The target was a STAS/SEC14 domain-containing protein from Methylococcaceae.

Target sequence: MSAKIISTTDGIVTIKITGLFTYPDQLALQNATIDLIPQQGKISVLSIYEDFQGWSKDDRWEDVSFQEKSDPYIKKMAIVGEEKWRELALMSVGAGFRGFPVAYFQTAELDKAKAWLMSE

Starting nanobody, numbered sequentially along the chain: QVQLVESGGGLVQAGGSLRLSCAASESISSLNIYGWFRQAPGPEREFVATIYWRGDITYYRNSVKGRFTISRDNAKNTVYLQMNNMKPEDTAVYYCAATRLRYMADENNMDYWGQGTQVTVSS

Modelled complex:
Amino acid sequence: MSAKIISTTDGIVTIKITGLFTYPDQLALQNATIDLIPQQGKISVLSIYEDFQGWSKDDRWEDVSFQEKSDPYIKKMAIVGEEKWRELALMSVGAGFRGFPVAYFQTAELDKAKAWLMSE
Amino acid sequence: QVQLVESGGGLVQAGGSLRLSCAASESISSLNIYGWFRQAPGPEREFVATIYWRGDITYYRNSVKGRFTISRDNAKNTVYLQMNNMKPEDTAVYYCAATRLRYMADENNMDYWGQGTQVTVSS
Repeated sequence: MSAKIISTTDGIVTIKITGLFTYPDQLALQNATIDLIPQQGKISVLSIYEDFQGWSKDDRWEDVSFQEKSDPYIKKMAIVGEEKWRELALMSVGAGFRGFPVAYFQTAELDKAKAWLMSE
Repeated sequence: QVQLVESGGGLVQAGGSLRLSCAASESISSLNIYGWFRQAPGPEREFVATIYWRGDITYYRNSVKGRFTISRDNAKNTVYLQMNNMKPEDTAVYYCAATRLRYMADENNMDYWGQGTQVTVSS
């Protein structure tokens, strides 16, 4: 499994994605977070890309039912990774289209990403 | 079933402009993302620009931001790439692509590809 939840503190769910992000990885993350969504208003998400290699080919990416249910409970999302992935990552998560702010930070800017998630 | 046909490629001097067109055959309403990718000599296509079919949300490769503009004409089932202030490093075969996906749309997850059109930028 190339995706793991590594922290759920301070209203921030921190996820580390290593290598290729697959649809089973997304299902595992969804299953692990489903009980957090109804409990405490909105959460923020921090996604950390480590040795990231993009997204697998999978027709099941068309299924957005979890995002439609969870989006009202998301306050902000930050992505931390290498510069070459910035625009594809923002496109792949639907930045500008979803109902919450999404921002991308370079790997050296992890502290900036955390500060941005805590603002407002 | 959907066919994408690129046109407008050619030779341009550095600093010049070209406009690429991508005409889709039919059933455009089932597709959510259209984009342009390019391939210089080498094995991989690289992302250039994408646009959502509904709305005006666009994404650009960082090296083309401010110089290239992707747009669409829904009545003509056509997507455009306006390329201004072109540089020799923009030389490549440009491919139009489209997908039904709303998320996770990268070169691996495009459902349809055009045949490509050559763009050459001379110094």

All structures and binding effects described here were model predictions, and experiments might show something different.

## Design 1: Thr50Glu

Once Thr50Glu was in the sequence, predicted affinity was much lower than for the starting design. The binder's Thr50, in CDR2, had rested against target Met91. With glutamate there, the complex could not be modelled reliably, so no new contacts could be read. Placing a longer, charged side chain against a hydrophobic methionine was probably costly.

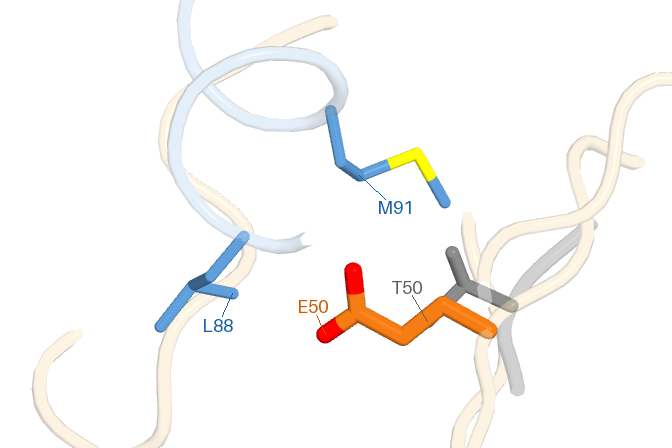
Thr50Glu beside target Leu88 and Met91, with the old side chain in gray, the new one in orange and target residues in blue. Throughout, dashed lines are the polar contacts of just the one model drawn; the text follows the consensus of the predictions, so the two can differ.

## Design 2: Met104Phe/Asp106Tyr

Met104Phe/Asp106Tyr probably left the binder holding the target far less tightly. In CDR3, Phe104 kept the methionine's contacts with target Trp55 and Trp61 and its backbone hydrogen bond to Ser92. Tyr106 still met target Trp55 and Leu88 and added Trp85. Elsewhere, however, binder Phe47 lost target Glu87, and binder Tyr103 lost target Val93. The two rings may have displaced their neighbours, although neither could be blamed individually.

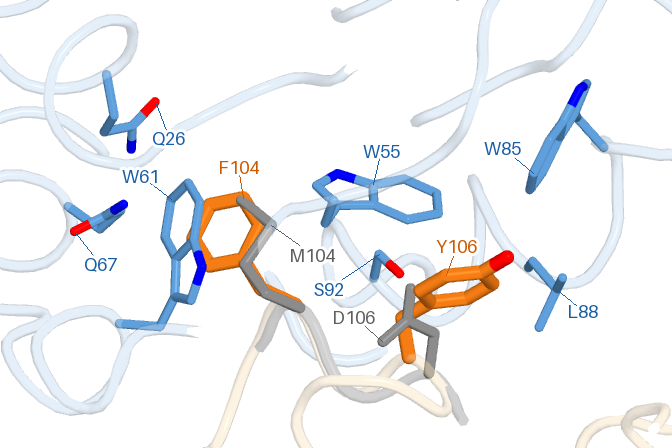
Met104Phe/Asp106Tyr among target residues including Trp55, Trp61, Trp85, Leu88 and Ser92.

## Design 3: Tyr52Thr/Arg102Phe

Tyr52Thr/Arg102Phe gave a worse predicted binder. Tyr52 in CDR2 had only grazed target Met91 and Gly94, and threonine made no lasting contact. Arg102 in CDR3 had lain against target Val64 and formed a salt bridge with Glu68; phenylalanine gave up both and met Phe97 instead. Either change could have caused the decline.

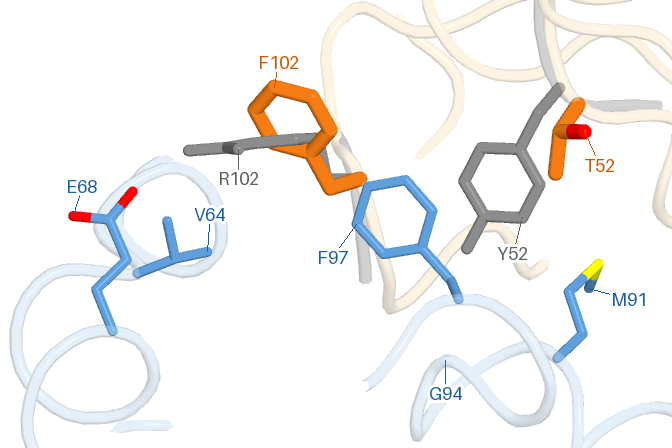
Tyr52Thr/Arg102Phe with target Val64, Glu68, Met91, Gly94 and Phe97.

## Design 4: Asp106Phe

Consider Asp106Phe alone, which was predicted to hurt binding. Phenylalanine retained the aspartate's contacts with target Trp55 and Leu88 and added Ser92. Several other binder residues gained contacts, while Asn109 lost its hydrogen bond to the backbone of target Ser56. These changes did not clearly explain the result, but they showed that more contact need not mean a better design.

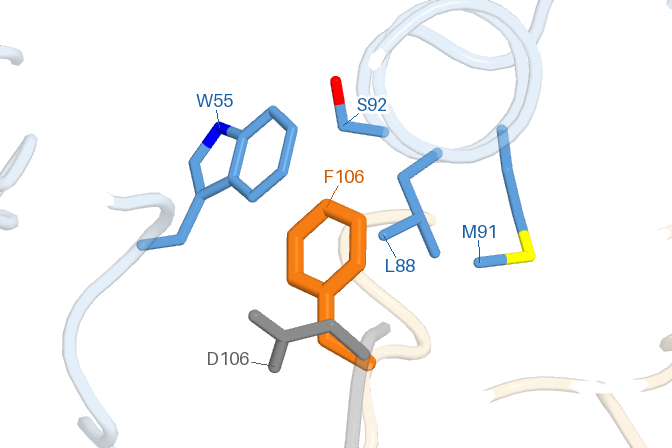
Asp106Phe with target Trp55, Leu88, Met91 and Ser92.

## Design 5: Tyr59Asn/Asp106Met

With Tyr59Asn/Asp106Met, predicted affinity fell far below that of the best design so far, still the starting sequence. The binder's Tyr59, in CDR2, had covered target Leu90 and Met91 and hydrogen-bonded to the backbone of Ala95. No dependable binding arrangement emerged for the variant. A small, polar asparagine would cover that hydrophobic patch poorly, though Met106 may also have contributed.

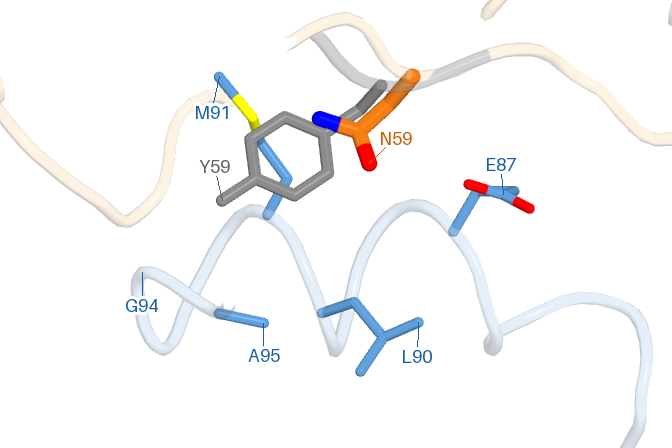
Tyr59Asn with target Glu87, Leu90, Met91, Gly94 and Ala95.

## Design 6: Tyr59Leu/Asn108Trp

Once Tyr59Leu/Asn108Trp was introduced, expected affinity was much lower, and the binder's placement was again uncertain. Leucine kept position 59 hydrophobic but lacked tyrosine's ring and hydroxyl. In CDR3, bulky tryptophan replaced an asparagine that had hydrogen-bonded to the backbone of target Trp55. Either substitution could have removed an anchor.

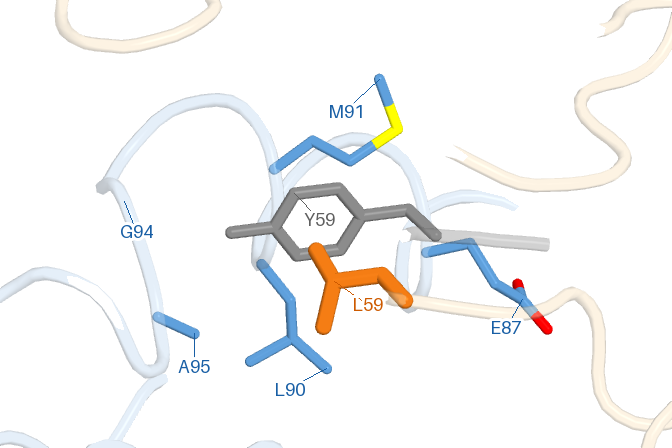
Tyr59Leu with target Glu87, Leu90, Met91, Gly94 and Ala95.

## Design 7: Thr50Gln/Ile57Leu

Thr50Gln/Ile57Leu probably made the binder grip the target less tightly. Gln50 still touched target Met91, and Leu57, also in CDR2, met target Gly96 and Phe97 as isoleucine had. The unchanged partners offered no explanation. Both substitutions removed a β-branched side chain, so a poorer fit of shape was one possibility.

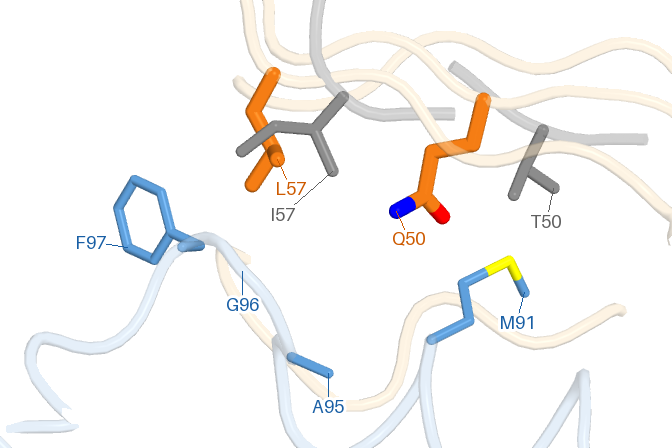
Thr50Gln/Ile57Leu with target Met91, Ala95, Gly96 and Phe97.

## Design 8: Tyr59Asn/Leu101Val

Tyr59Asn/Leu101Val yielded a far worse binder in the predictions. Valine shortened a CDR3 side chain that had lain against target Trp61 and Glu62, but the modelled complex was too uncertain to show the consequences. Like the earlier designs with asparagine or leucine at binder position 59, this one lacked the aromatic ring. That pattern suggested the ring mattered, although each design carried a second change.

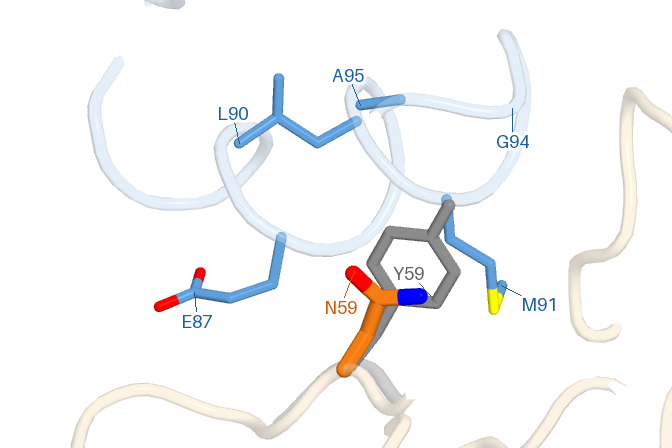
Tyr59Asn, from the Tyr59Asn/Leu101Val design, with target Glu87, Leu90, Met91, Gly94 and Ala95.

## Design 9: Tyr59Phe/Asp106Glu

Next came Tyr59Phe/Asp106Glu, which was computed to weaken binding. Phe59 preserved the packing against target Leu90 and Met91 but, having no hydroxyl, lost the hydrogen bond to Ala95. Glu106 kept target Trp55 and lost Leu88. The decline was milder than with the nonaromatic replacements at position 59, consistent with a role for the ring, but it could not be assigned to either substitution.

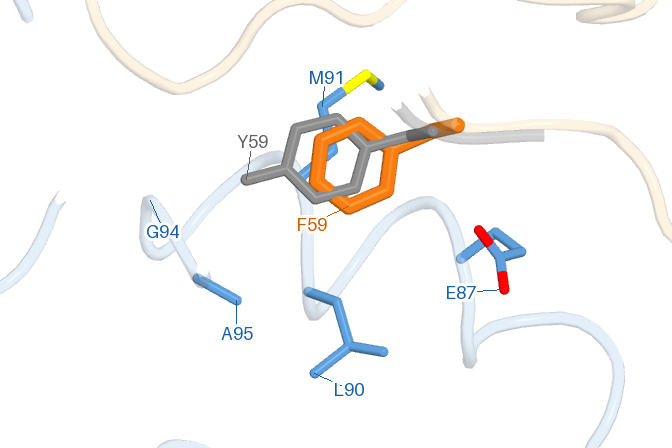
Tyr59Phe with target Glu87, Leu90, Met91, Gly94 and Ala95.

## Design 10: Leu101Asn

With Leu101Asn, predicted affinity improved greatly over the best design so far. Asparagine kept the leucine's contact with target Trp61 and replaced simple packing against Glu62 with a hydrogen bond to its backbone. An amide probably suited this partly polar site because it could satisfy a backbone group that leucine could only cover.

Farther away, binder Tyr59 and Tyr60 engaged target Glu87, and binder Asn62 hydrogen-bonded to target Glu83, while binder Met104 lost its backbone bond to Ser92. Leu101Asn was carried forward.

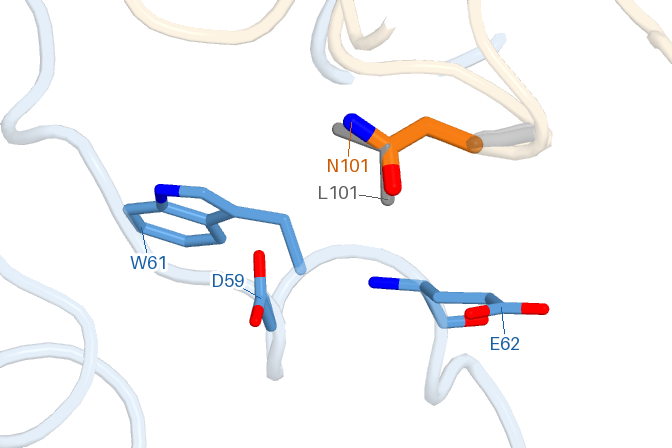
Leu101Asn with target Asp59, Trp61 and Glu62.

## Design 11: Arg54Ser/Tyr103Gly

Once Arg54Ser/Tyr103Gly was added, predicted affinity was far below that of the Leu101Asn design. Arg54 in CDR2 had merely brushed target Phe97, and serine made no consistent contact. Tyr103 in CDR3 had nestled among target Val64, Ser92, Val93, Gly94, Phe97 and Arg98, whereas glycine made only glancing contacts. Removing this large ring was the likelier cause, though it was not tested alone.

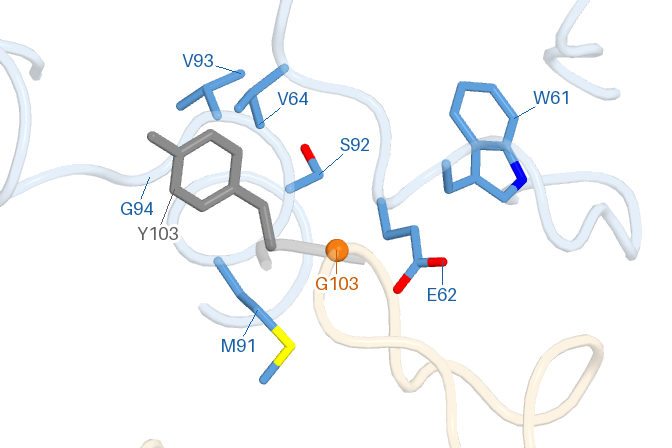
Tyr103Gly with target Trp61, Glu62, Val64 and Met91 through Gly94.

## Design 12: Arg102Gln

Arg102Gln probably left the binder holding the target about as tightly as before. Glutamine maintained the contact with target Val64 but gave up the salt bridge to Glu68, and binder Tyr52 lost a hydrogen bond to the backbone of target Met91. The salt bridge therefore seemed to contribute little, as is common for charge pairs exposed to water. The substitution was not kept.

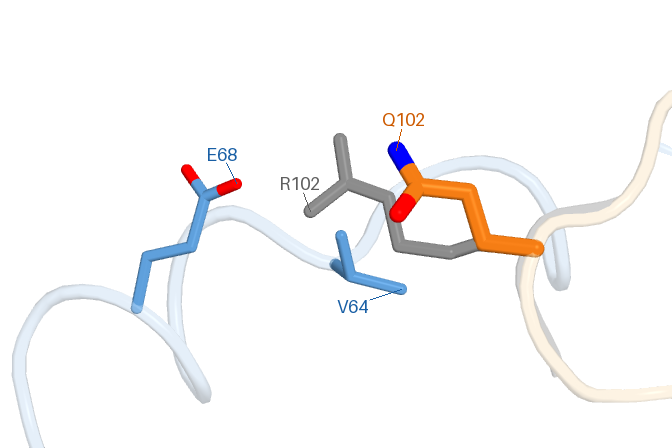
Arg102Gln with target Val64 and Glu68.

## Design 13: Met104Glu

Met104Glu produced a much poorer predicted binder. The methionine had been tucked against target Trp55, Trp61 and Ser92, and without it no reliable complex was obtained. A flexible, nonpolar side chain fits well against tryptophan rings, whereas a carboxylate would probably have to shed water there with little in return.

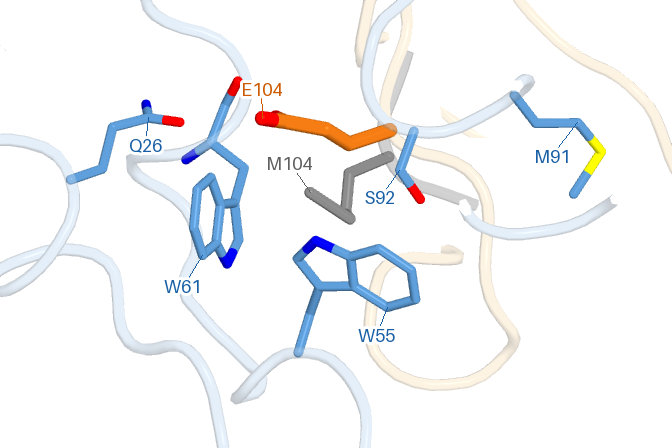
Met104Glu with target Gln26, Trp55, Trp61, Met91 and Ser92.

## Design 14: Arg102Lys/Asp111His

Consider Arg102Lys/Asp111His, which was predicted to help binding. Lys102 preserved both the packing against target Val64 and the salt bridge with Glu68. In CDR3, Asp111 had placed a negative charge near target Asp59, which histidine touched only lightly. Binder Arg100 also gained a salt bridge to target Glu62.

Relief of charge repulsion was a plausible explanation, though the two substitutions were not separated. Both joined Leu101Asn in the best design so far.

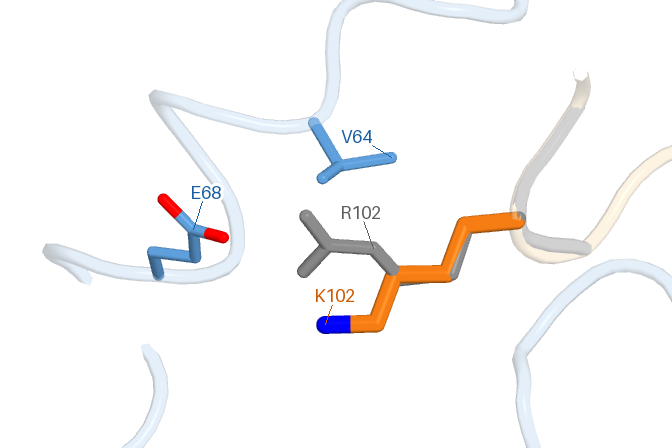
Arg102Lys with target Val64 and Glu68.

## Design 15: Asn109Thr

With Asn109Thr, computed affinity diminished relative to the best design so far. The binder's Asn109, in CDR3, had hydrogen-bonded to the backbone of target Ser56 and Asp58. Threonine only skimmed target Trp55, Ser56 and Trp61, and neighbouring binder Asn108 lost contact with target Lys57. Although polar, threonine probably lacked the reach and geometry of the amide, so asparagine stayed.

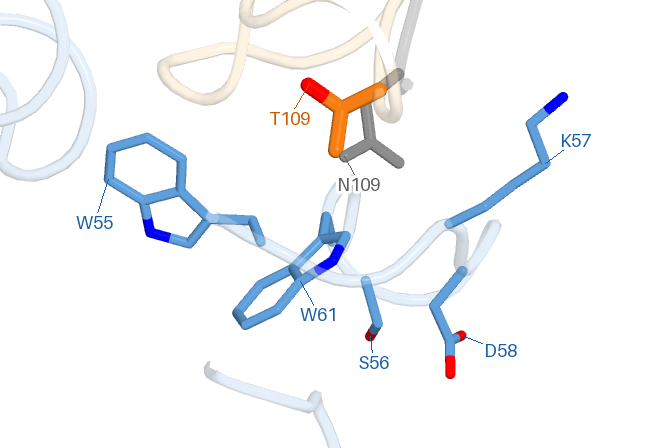
Asn109Thr with target Trp55 through Asp58 and Trp61.

## Design 16: Thr50Val/Trp53Met

Once Thr50Val/Trp53Met was in the sequence, predicted affinity was higher. Val50 met target Met91 as threonine had, while neither residue at position 53, also in CDR2, made sustained contact. Binder Phe47 and Tyr52 gained packing against target Met91, and binder Arg54 against Phe97, although the hydrogen bonds from binder Tyr59 to Ala95 and Tyr60 to Glu87 were lost.

Valine keeps threonine's shape while exchanging a hydroxyl for a methyl group, which may suit Met91 better than the longer, polar glutamate or glutamine did. An indirect effect of Met53 remained possible, and both substitutions were retained.

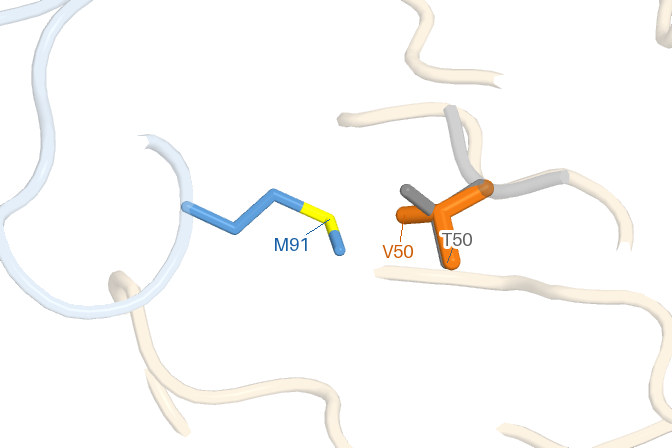
Thr50Val with target Met91.

## What the predictions favored

The best design overall carried Thr50Val/Trp53Met/Leu101Asn/Arg102Lys/Asp111His. It had a confidently modelled interface and was predicted to bind far better than the starting nanobody.

Final sequence: QVQLVESGGGLVQAGGSLRLSCAASESISSLNIYGWFRQAPGPEREFVAVIYMRGDITYYRNSVKGRFTISRDNAKNTVYLQMNNMKPEDTAVYYCAATRNKYMADENNMHYWGQGTQVTVSS

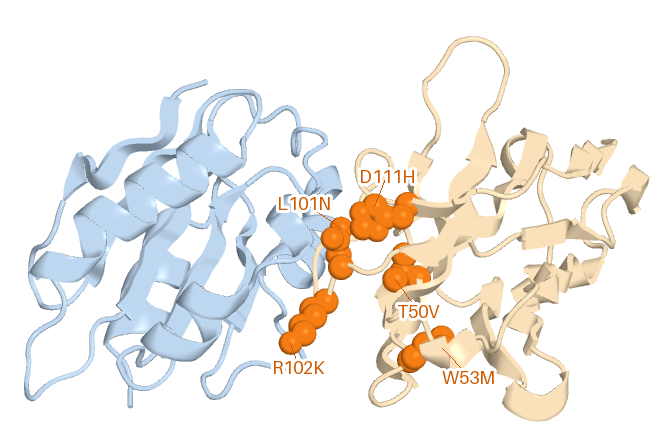
The whole final complex, with the target in pale blue, the binder in pale orange and side chains that differ from the start as orange spheres.

The predictions favored nonpolar cover for the target surface from Leu88 to Phe97, supplied by binder Phe47, a compact residue at 50, Ile57 and aromatic rings at 52, 59 and 103. They also favored methionine at binder position 104 against target Trp55 and Trp61. Along the target backbone from Trp55 to Glu62, they favored hydrogen-bonding amides: asparagine at binder positions 101 and 109, and probably 108.

Near the target's acidic residues, the best design placed Lys65 by Glu87, Arg100 by Glu62 and Lys102 by Glu68, although that last charge appeared dispensable. Avoiding a negative charge at binder position 111 may also have helped. The predictions disfavored glutamate at binder positions 50 and 104, and designs that removed the ring at 59 or 103 or enlarged Asp106 all fared worse, though most of these carried a second substitution.